Shaping a minibinder for a bacterial glycolipid-binding domain-containing protein

An arginine stands out on the surface of our target, a bacterial glycolipid-binding domain-containing protein. Its long, positively charged side chain extends from a beta strand, in a site that also offers a tryptophan, a leucine and several glutamates, with loops around the edges.

The target sequence: MVATALWRRLDTPGHDACRLEQCGSGWRIEGTAVFRRKEGPASIAYRVECGADWKTVRGDVRGFLGSRPIEYLIVRQGTEWTLNGEVVHGLDHLVDLDLGFTPATNLQQLRRVPIAQGCAAHIAVAWLDAETGELTELDQRYARRGETTFWYEAPSARYEGLLELAPDGFIQHYPTLWKAEQ

The starting binder, 92 residues long: SISNAEFIRRLREIAEAVIAAIEENHGGFRFDQQQLDDVMEIIEKLNREFEARMAGKGNTPEARQAAANFLQENREAVVAFLRQVLRLAEAQ

Structure prediction before any mutation:
């Protein structure tokens, strides 16, 4: 089973192509983001693998930010998260990897936590900042307002907006940040 | 109860007022056409959800209250979009 998405960034020139594949009993998102930055362009390939329950098993992020190469291997085993082989403390209650530079990983979160129309859920995630290489907790709230729309809040990121999903669950519109292209 | 046309009109009025206030109070900043098109796209999506929620409902007090609540929630979505555009512009 395969779904695909192509996004245009709205805050800087850039595009992101991603696909979802079933891999054994689990799932995999794989894509590439390219975008302009003040300090030079980014080109980042990413892969996030989940089990049948949509909980993250591993993430692989590699590429460059301007002249700086980056490589982040993230593994969740049991409740333990590691980044490049080193334990990241304080994340043992989290089960979703969220990549800050792409809208691709919201799909996995919402597949794991079904939300009925008119209902809301808090979904905290292990959030990777590709610029700093830090993996930290990000608190989020999704409130489903329609068949494809969710009011989304991430207070520590100072963001709120009305997310729209495509039928396959990839982001269709992430106001001010990403929009799907045909 | 509120018609689809009136729903869109009220959200457009809020958007226009907030746009004007932001541009007046943040010298040099102007919303570009893509940003203006995006807010209208949001309003149209919200109107489709309004139409779906109100389908088959009569003009009961409960239906009128539901419409008012939905309108209020969606005014907030429009305002949040416009303020976020400004916040991102100021961070650059």
């Amino acid at each position: 089973m395969v779904a695909t998405a192509l996004w245009r960034r709205l805050d800087t020139p850039g595009h992101d192509a991603c696909r979802l594949e079933q891999c054994g009993s689990g799932w995999r998102i794989e894509g590439t983001a390219v975008f302009r930055r003040k300090e030079g362009p980014a080109s980042i390939a990413y892969r996030v693998e989940c089990g049948a329950d949509w909980k993250t098993v591993r993430g692989d992020v590699r590429g460059f930010l301007g002249s700086r190469p980056i490589e982040y291997l993230i593994v969740r085993q049991g409740t333990e998260w590691t980044l490049n082989g080193e334990v990241v403390h304080g994340l043992d209650h989290l089960v979703d990897l969220d990549l800050g530079f792409t809208p691709a990983t919201n799909l996995q979160q919402l597949r794991r936590v079904p939300i009925a129309q008119g209902c809301a859920a808090h979904i905290a995630v292990a959030w990777l900042d590709a610029e700093t290489g830090e993996l930290t907790e990000l608190d989020q709230r999704y409130a489903r307002r329609g068949e494809t729309t969710f009011w989304y809040e991430a207070p520590s990121a100072r963001y709120e907006g009305l997310l729209e999903l495509a039928p396959d669950g990839f982001i269709q519109h992430y106001p001010t940040l990403w929009k799907a292209e045909q | 109860s509120i018609s689809n046309a009136e729903f869109i009109r009220r959200l457009r009025e809020i958007a226009e007022a907030v746009i004007a206030a932001i541009e007046e109070n943040h010298g040099g900043f102007r919303f570009d056409q893509q940003q203006l098109d995006d807010v209208m796209e949001i309003i149209e999506k919200l109107n489709r959800e309004f139409e779906a929620r109100m389908a088959g409902k009569g003009n009961t007090p409960e239906a009128r209250q539901a419409a008012a609540n939905f309108l209020q929630e969606n005014r907030e979505a429009v305002v949040a979009f416009l303020r976020q555009v400004l916040r991102l512009a100021e961070a650059q």

The binder meets this surface with its second and third helices. Each round makes one mutation in the parent sequence, meaning the best design so far. All structures and outcomes here are computed predictions, and none has been tested in the lab.

Round 1. E73Q removes the charge from the binder's Glu73, a third-helix residue whose backbone hydrogen bonds to the target's Arg145. In our computational screen, this mutation is predicted to weaken binding. The model no longer places the binder with confidence. Glutamine has the same backbone and nearly the same shape, so the likely loss is the attraction between a negative side chain and the arginine.

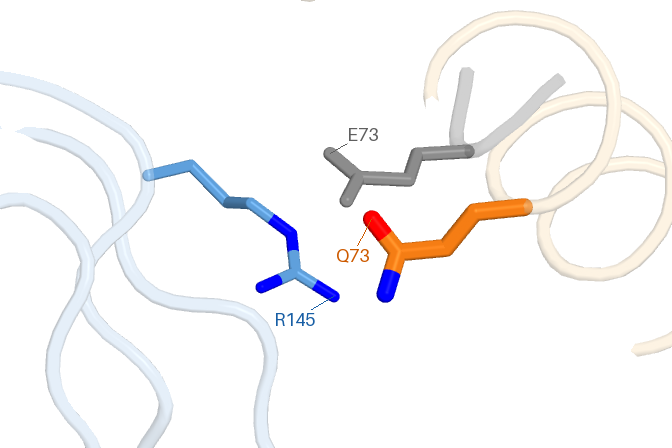
E73Q beside the target's Arg145, with the old side chain in gray, the new one in orange and the target in blue. These views use one predicted model apiece and draw its polar contacts as dashes; the text follows the consensus of the predictions, so the two can differ.

Round 2. I14K puts a lysine in the binder's first helix, where Ile14 has no lasting contact with the target. With this change, predicted binding is severely compromised. No reliable bound arrangement emerges. Interface contacts don't explain this, but the isoleucine may help hold the helices together, a job that suits a charged residue poorly.

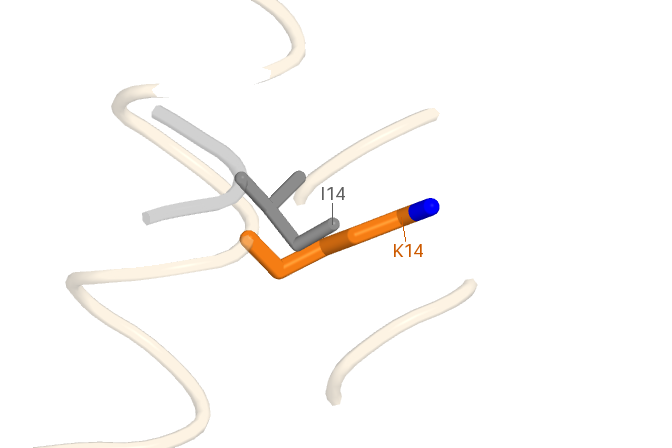
I14K, with no target residue near enough to show.

Round 3. R87D reverses a charge in the third helix, where the binder's Arg87 lies against the target's Arg158 and hydrogen bonds to its backbone, despite their like charges. If this mutation is made, the binder is expected to bind far worse. Its position becomes uncertain. Aspartate might seem a natural partner for an arginine, but its short side chain cannot donate that hydrogen bond, and reach and bonding probably matter more here than charge.

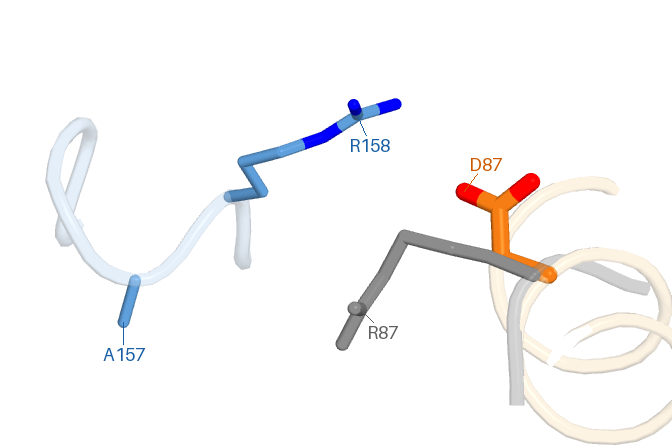
R87D with the target's Ala157 and Arg158.

Round 4. L46W enlarges Leu46, which sits in the binder's second helix and rests on the target's Leu162. Given this mutation, the model expects greatly diminished binding. It cannot settle on a complex. A plausible reading is that the two leucines fit closely, leaving no room for a broad, rigid indole ring.

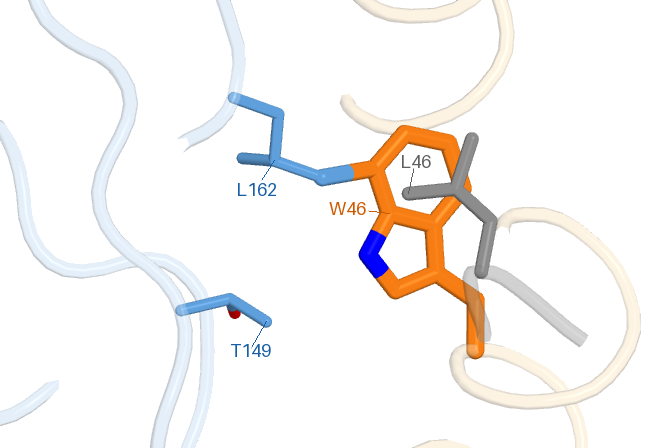
L46W with the target's Thr149 and Leu162.

Round 5. E49K swaps negative for positive at the binder's Glu49, a second-helix residue touching the target's Gly146. The screen predicts much weaker binding. There is no dependable structure to inspect, but the lysine would bring a positive charge near the target's Arg145, so repulsion is a reasonable suspect.

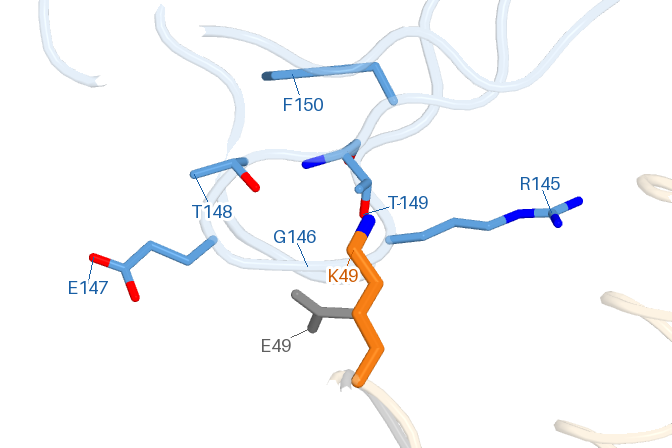
E49K laid onto the parent's pose, alongside the target stretch from Arg145 to Phe150.

Round 6. Q34N shortens Gln34, in the binder's second helix, which only grazes the target's Arg8 and Lys179. Binding would probably be compromised by this change, according to the model. The binder's placement becomes doubtful. Asparagine keeps the amide but holds it one carbon closer to the backbone, perhaps out of reach, although such faint contacts offer only a thin explanation.

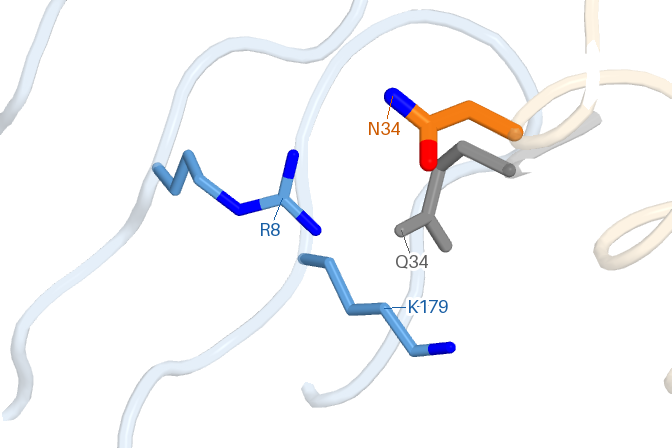
Q34N with the target's Arg8 and Lys179.

Round 7. N74A trims Asn74, a third-helix binder residue that brushes the target's Arg145. With alanine here, the binder is predicted to bind better, and this becomes the parent sequence. Ala74 makes no persistent contact itself. However, the binder's Glu73 gains a salt bridge to target Arg145, and its Glu49 gains a hydrogen bond to target Thr149. Alanine favors helices more than asparagine does, so it may steady this segment or give the arginine room to settle.

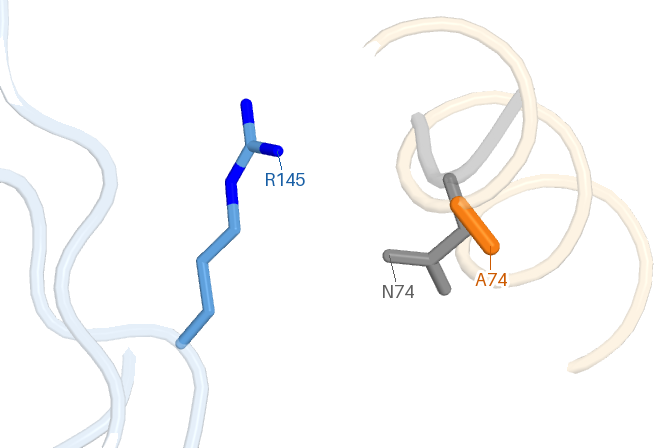
N74A with the target's Arg145.

Round 8. R75L makes the next binder residue hydrophobic, replacing an arginine that has no regular partner on the target. For this mutation, the model expects diminished binding. Leu75 also stays off the target, while the binder's Glu41 ends up near the like-charged target Glu164. That repulsion might contribute, or the arginine may support the binder's own fold.

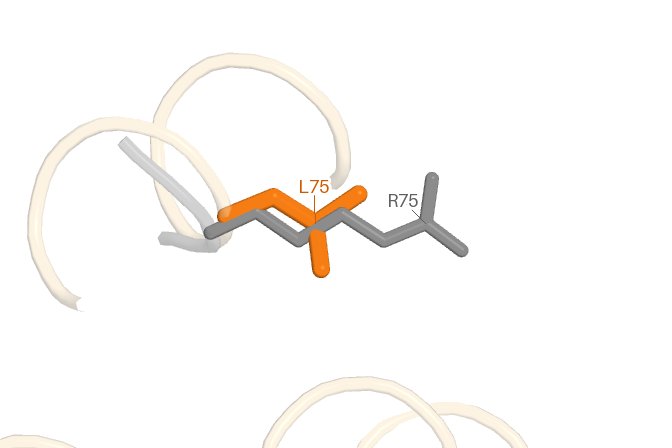
R75L, with no target residue close enough to draw.

Round 9. A67K adds a long, charged side chain at Ala67, a third-helix binder position that does not engage the target. Our screen predicts stronger binding, so Lys67 joins Ala74 in the parent sequence. The lysine finds no consistent partner either, leaving the gain unexplained by contacts. An effect on the binder's helix or its overall charge is possible.

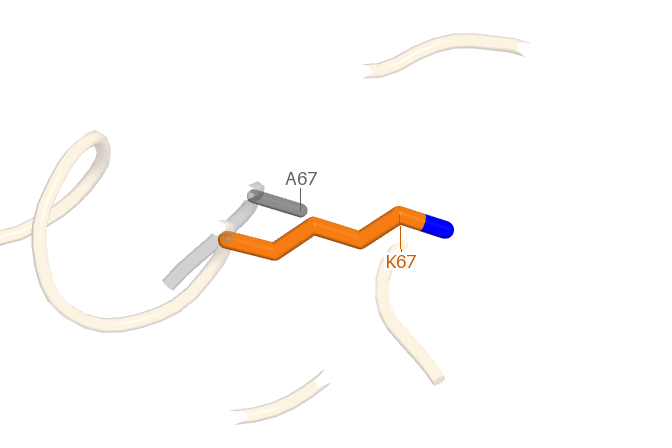
A67K, with no target residue in drawing range.

Round 10. E73Q returns in the updated parent, where the binder's Glu73 both lies against the target's Arg145 and forms a salt bridge with it. In this setting, modelled binding is badly compromised. The complex again becomes uncertain. The penalty is larger than in round 1, plausibly because there is now a salt bridge to lose, and a neutral amide cannot replace it.

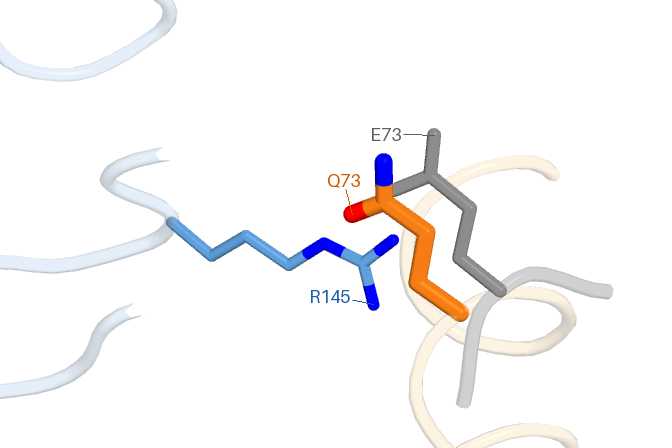
E73Q in the updated parent, with the target's Arg145.

Round 11. H26Y changes His26, which sits in a binder loop and makes no sustained contact with the target. If tyrosine goes in, the binder is expected to bind far worse. Tyr26 stays clear of the target, yet the interface shifts. The binder's Glu76 and Ala77 pick up target Arg145 and Leu162, respectively, while its Gln34 loses a hydrogen bond to target Arg8 and its Asp38 leaves target His173. The loop may influence how the helices sit, though the link is indirect.

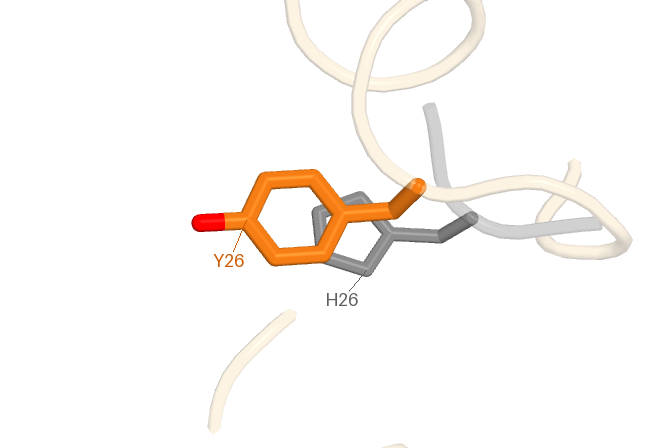
H26Y, with no target residue nearby to display.

Round 12. E73D keeps the charge of the binder's Glu73 but shortens the side chain that pairs with the target's Arg145. Here the model expects diminished binding. Asp73 retains the packing and salt bridge and adds a backbone hydrogen bond to the arginine. The binder's Glu76 also reaches target Arg145 and Trp151, but comes close to the target's negative Glu160. The shorter acid may pull the helix into a less comfortable position, which suggests that length matters along with charge.

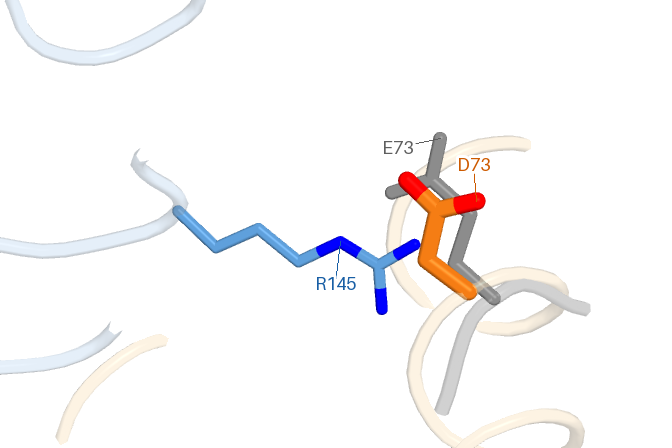
E73D with the target's Arg145.

Round 13. K45R exchanges one positive residue for another in the second helix, where the binder's Lys45 forms a salt bridge with target Glu164 and a hydrogen bond with target His173. The screen predicts essentially unchanged binding, and the parent keeps its lysine. Arg45 preserves the salt bridge, gives up the hydrogen bond and leans on target Thr149. Either side chain seems able to supply the charge.

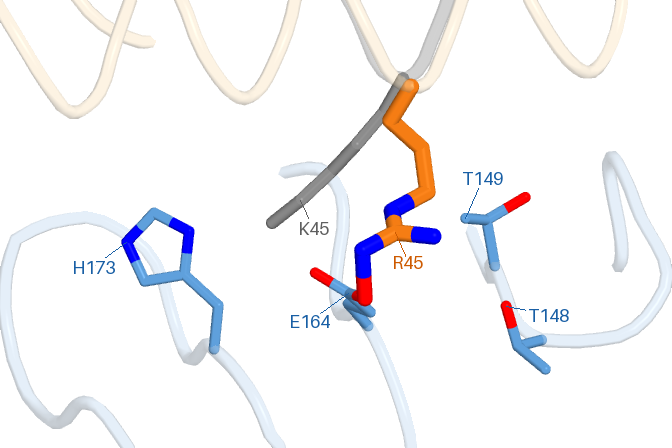
K45R with the target's Thr148, Thr149, Glu164 and His173.

Round 14. V85M lengthens Val85, a third-helix binder residue in glancing contact with the target's Thr176. Were this change made, computed binding would be severely compromised. The model loses confidence in where the binder goes. The longer methionine may crowd the target loop or disturb packing between the binder's own helices.

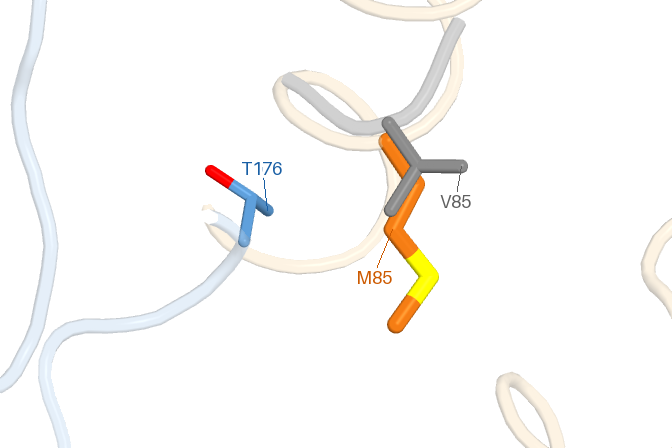
V85M with the target's Thr176.

Round 15. F81Y adds a hydroxyl to the binder's Phe81, whose ring extends from the third helix to the target's Pro175 and Thr176. With tyrosine, the binder is predicted to bind far worse. Tyr81 touches the same residues, so the contacts alone don't account for the drop. The hydroxyl may land in a snug, nonpolar space without a hydrogen bonding partner.

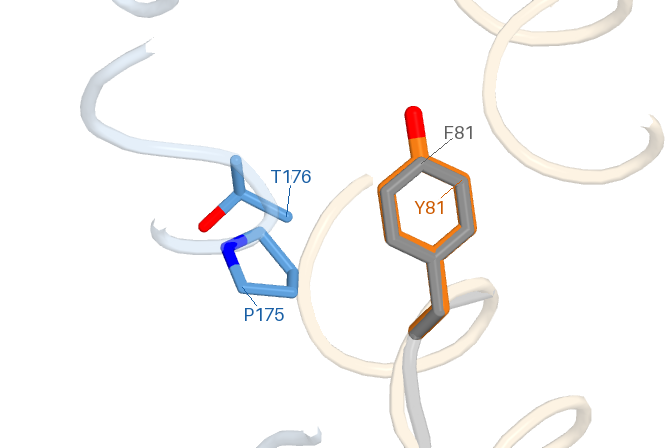
F81Y with the target's Pro175 and Thr176.

Round 16. E49Q neutralizes the binder's Glu49, which now nestles against the target's Arg145, Gly146 and Thr149 and hydrogen bonds to that threonine. Given this mutation, the model expects greatly improved binding, and Gln49 enters the parent sequence. The glutamine only skims Gly146, but contacts change farther along the second helix. The binder's Gln35, Asp38 and Val39 settle against target Leu10, Lys179 and Pro175, respectively. In exchange, its Gln34 loses the hydrogen bond to target Arg8, its Asp38 leaves target His173, and its Glu41 loses a salt bridge to target Lys179. Releasing the glutamate's hold may let the helix find a better seat, without the positive charge that lysine brings in round 5.

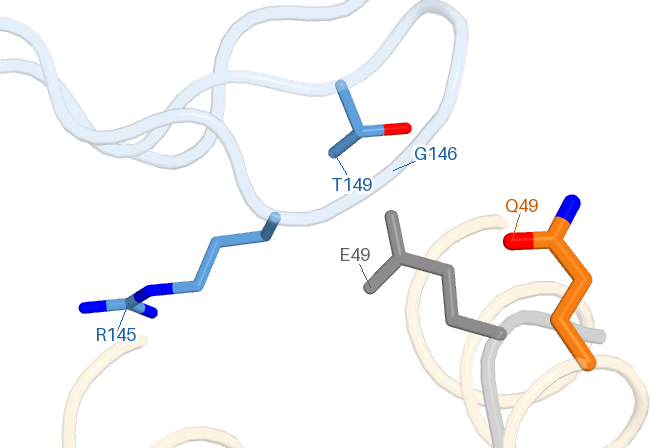
E49Q with the target's Arg145, Gly146 and Thr149.

Round 17. F81L replaces the binder's Phe81, now resting on the target's Thr176, with a smaller hydrophobic residue. In the screen, this is predicted to weaken binding sharply. No trustworthy complex remains. Together with the tyrosine result, this suggests that the position needs the size and flat shape of a phenyl ring, with no polar tip.

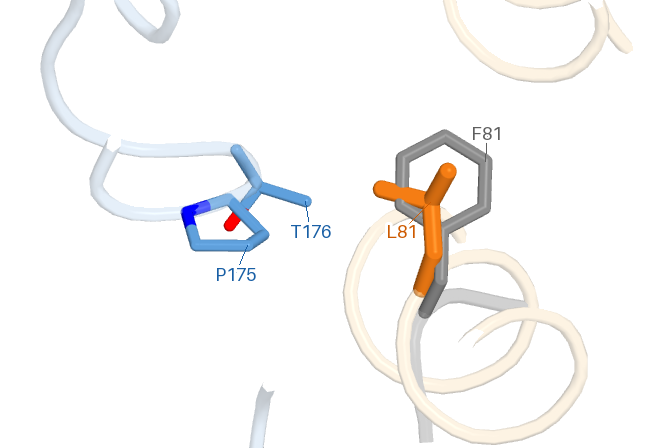
F81L with the target's Pro175 and Thr176.

Round 18. R53E reverses the charge of Arg53, a second-helix binder residue that makes only light contact with the target's Gln117. Predicted binding is more or less untouched, and the parent keeps its arginine. Glu53 has no stable contact with the target. In this parent, the position is probably too peripheral for its charge to matter much.

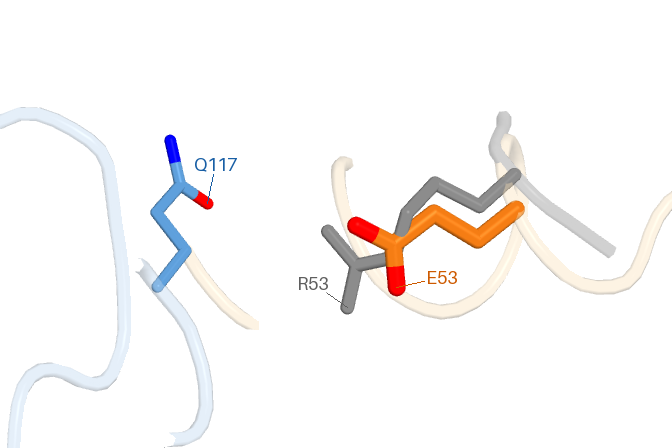
R53E with the target's Gln117.

The best design is the one from round 16, carrying E49Q, A67K and N74A. It is predicted to bind far better than the starting binder, and its interface is modelled with confidence.

The final sequence: SISNAEFIRRLREIAEAVIAAIEENHGGFRFDQQQLDDVMEIIEKLNRQFEARMAGKGNTPEARQAKANFLQEAREAVVAFLRQVLRLAEAQ

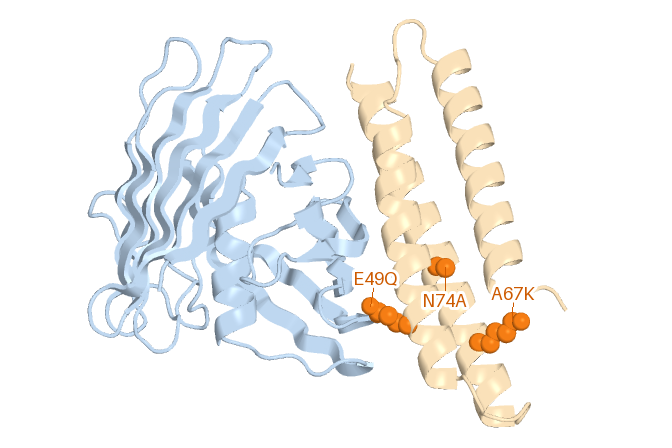
The final complex, with the target in pale blue, the binder in pale orange and the side chains that differ from the start as orange spheres.

What does this target want from a binder? Along the third helix, the predictions favor acids around the target's Arg145. The binder's Glu73 and Glu76 both form salt bridges with it, and at position 73 glutamate is preferred to either a neutral amide or a shorter acid. The binder's small Ala77 and Ala80 lie over target Leu162 and Trp151. Farther along, the model favors phenylalanine at binder position 81, against target Thr176, and arginine at 87, which joins the binder's Gln84 in hydrogen bonding to the backbone of target Arg158.

Along the second helix, the favored design sets Ile42 and Leu46 against target Leu162, Gln35 against target Leu10, and Val39 against target Pro175. The binder's Asp38 pairs with target Lys179, and a positive residue at binder position 45 pairs with target Glu164, with lysine and arginine faring about equally. Several of these interface residues are never varied, so their roles rest on the modelled structure alone.

The predictions also favor neutral glutamine at binder position 49, lysine at 67 and alanine at 74, although these make little or no contact with the target. They argue against tryptophan at 46, lysine at 49, tyrosine or leucine at 81, methionine at 85 and aspartate at 87. Positions at or beyond the edge of the interface need care too, since I14K, H26Y, Q34N and R75L are all predicted to weaken binding.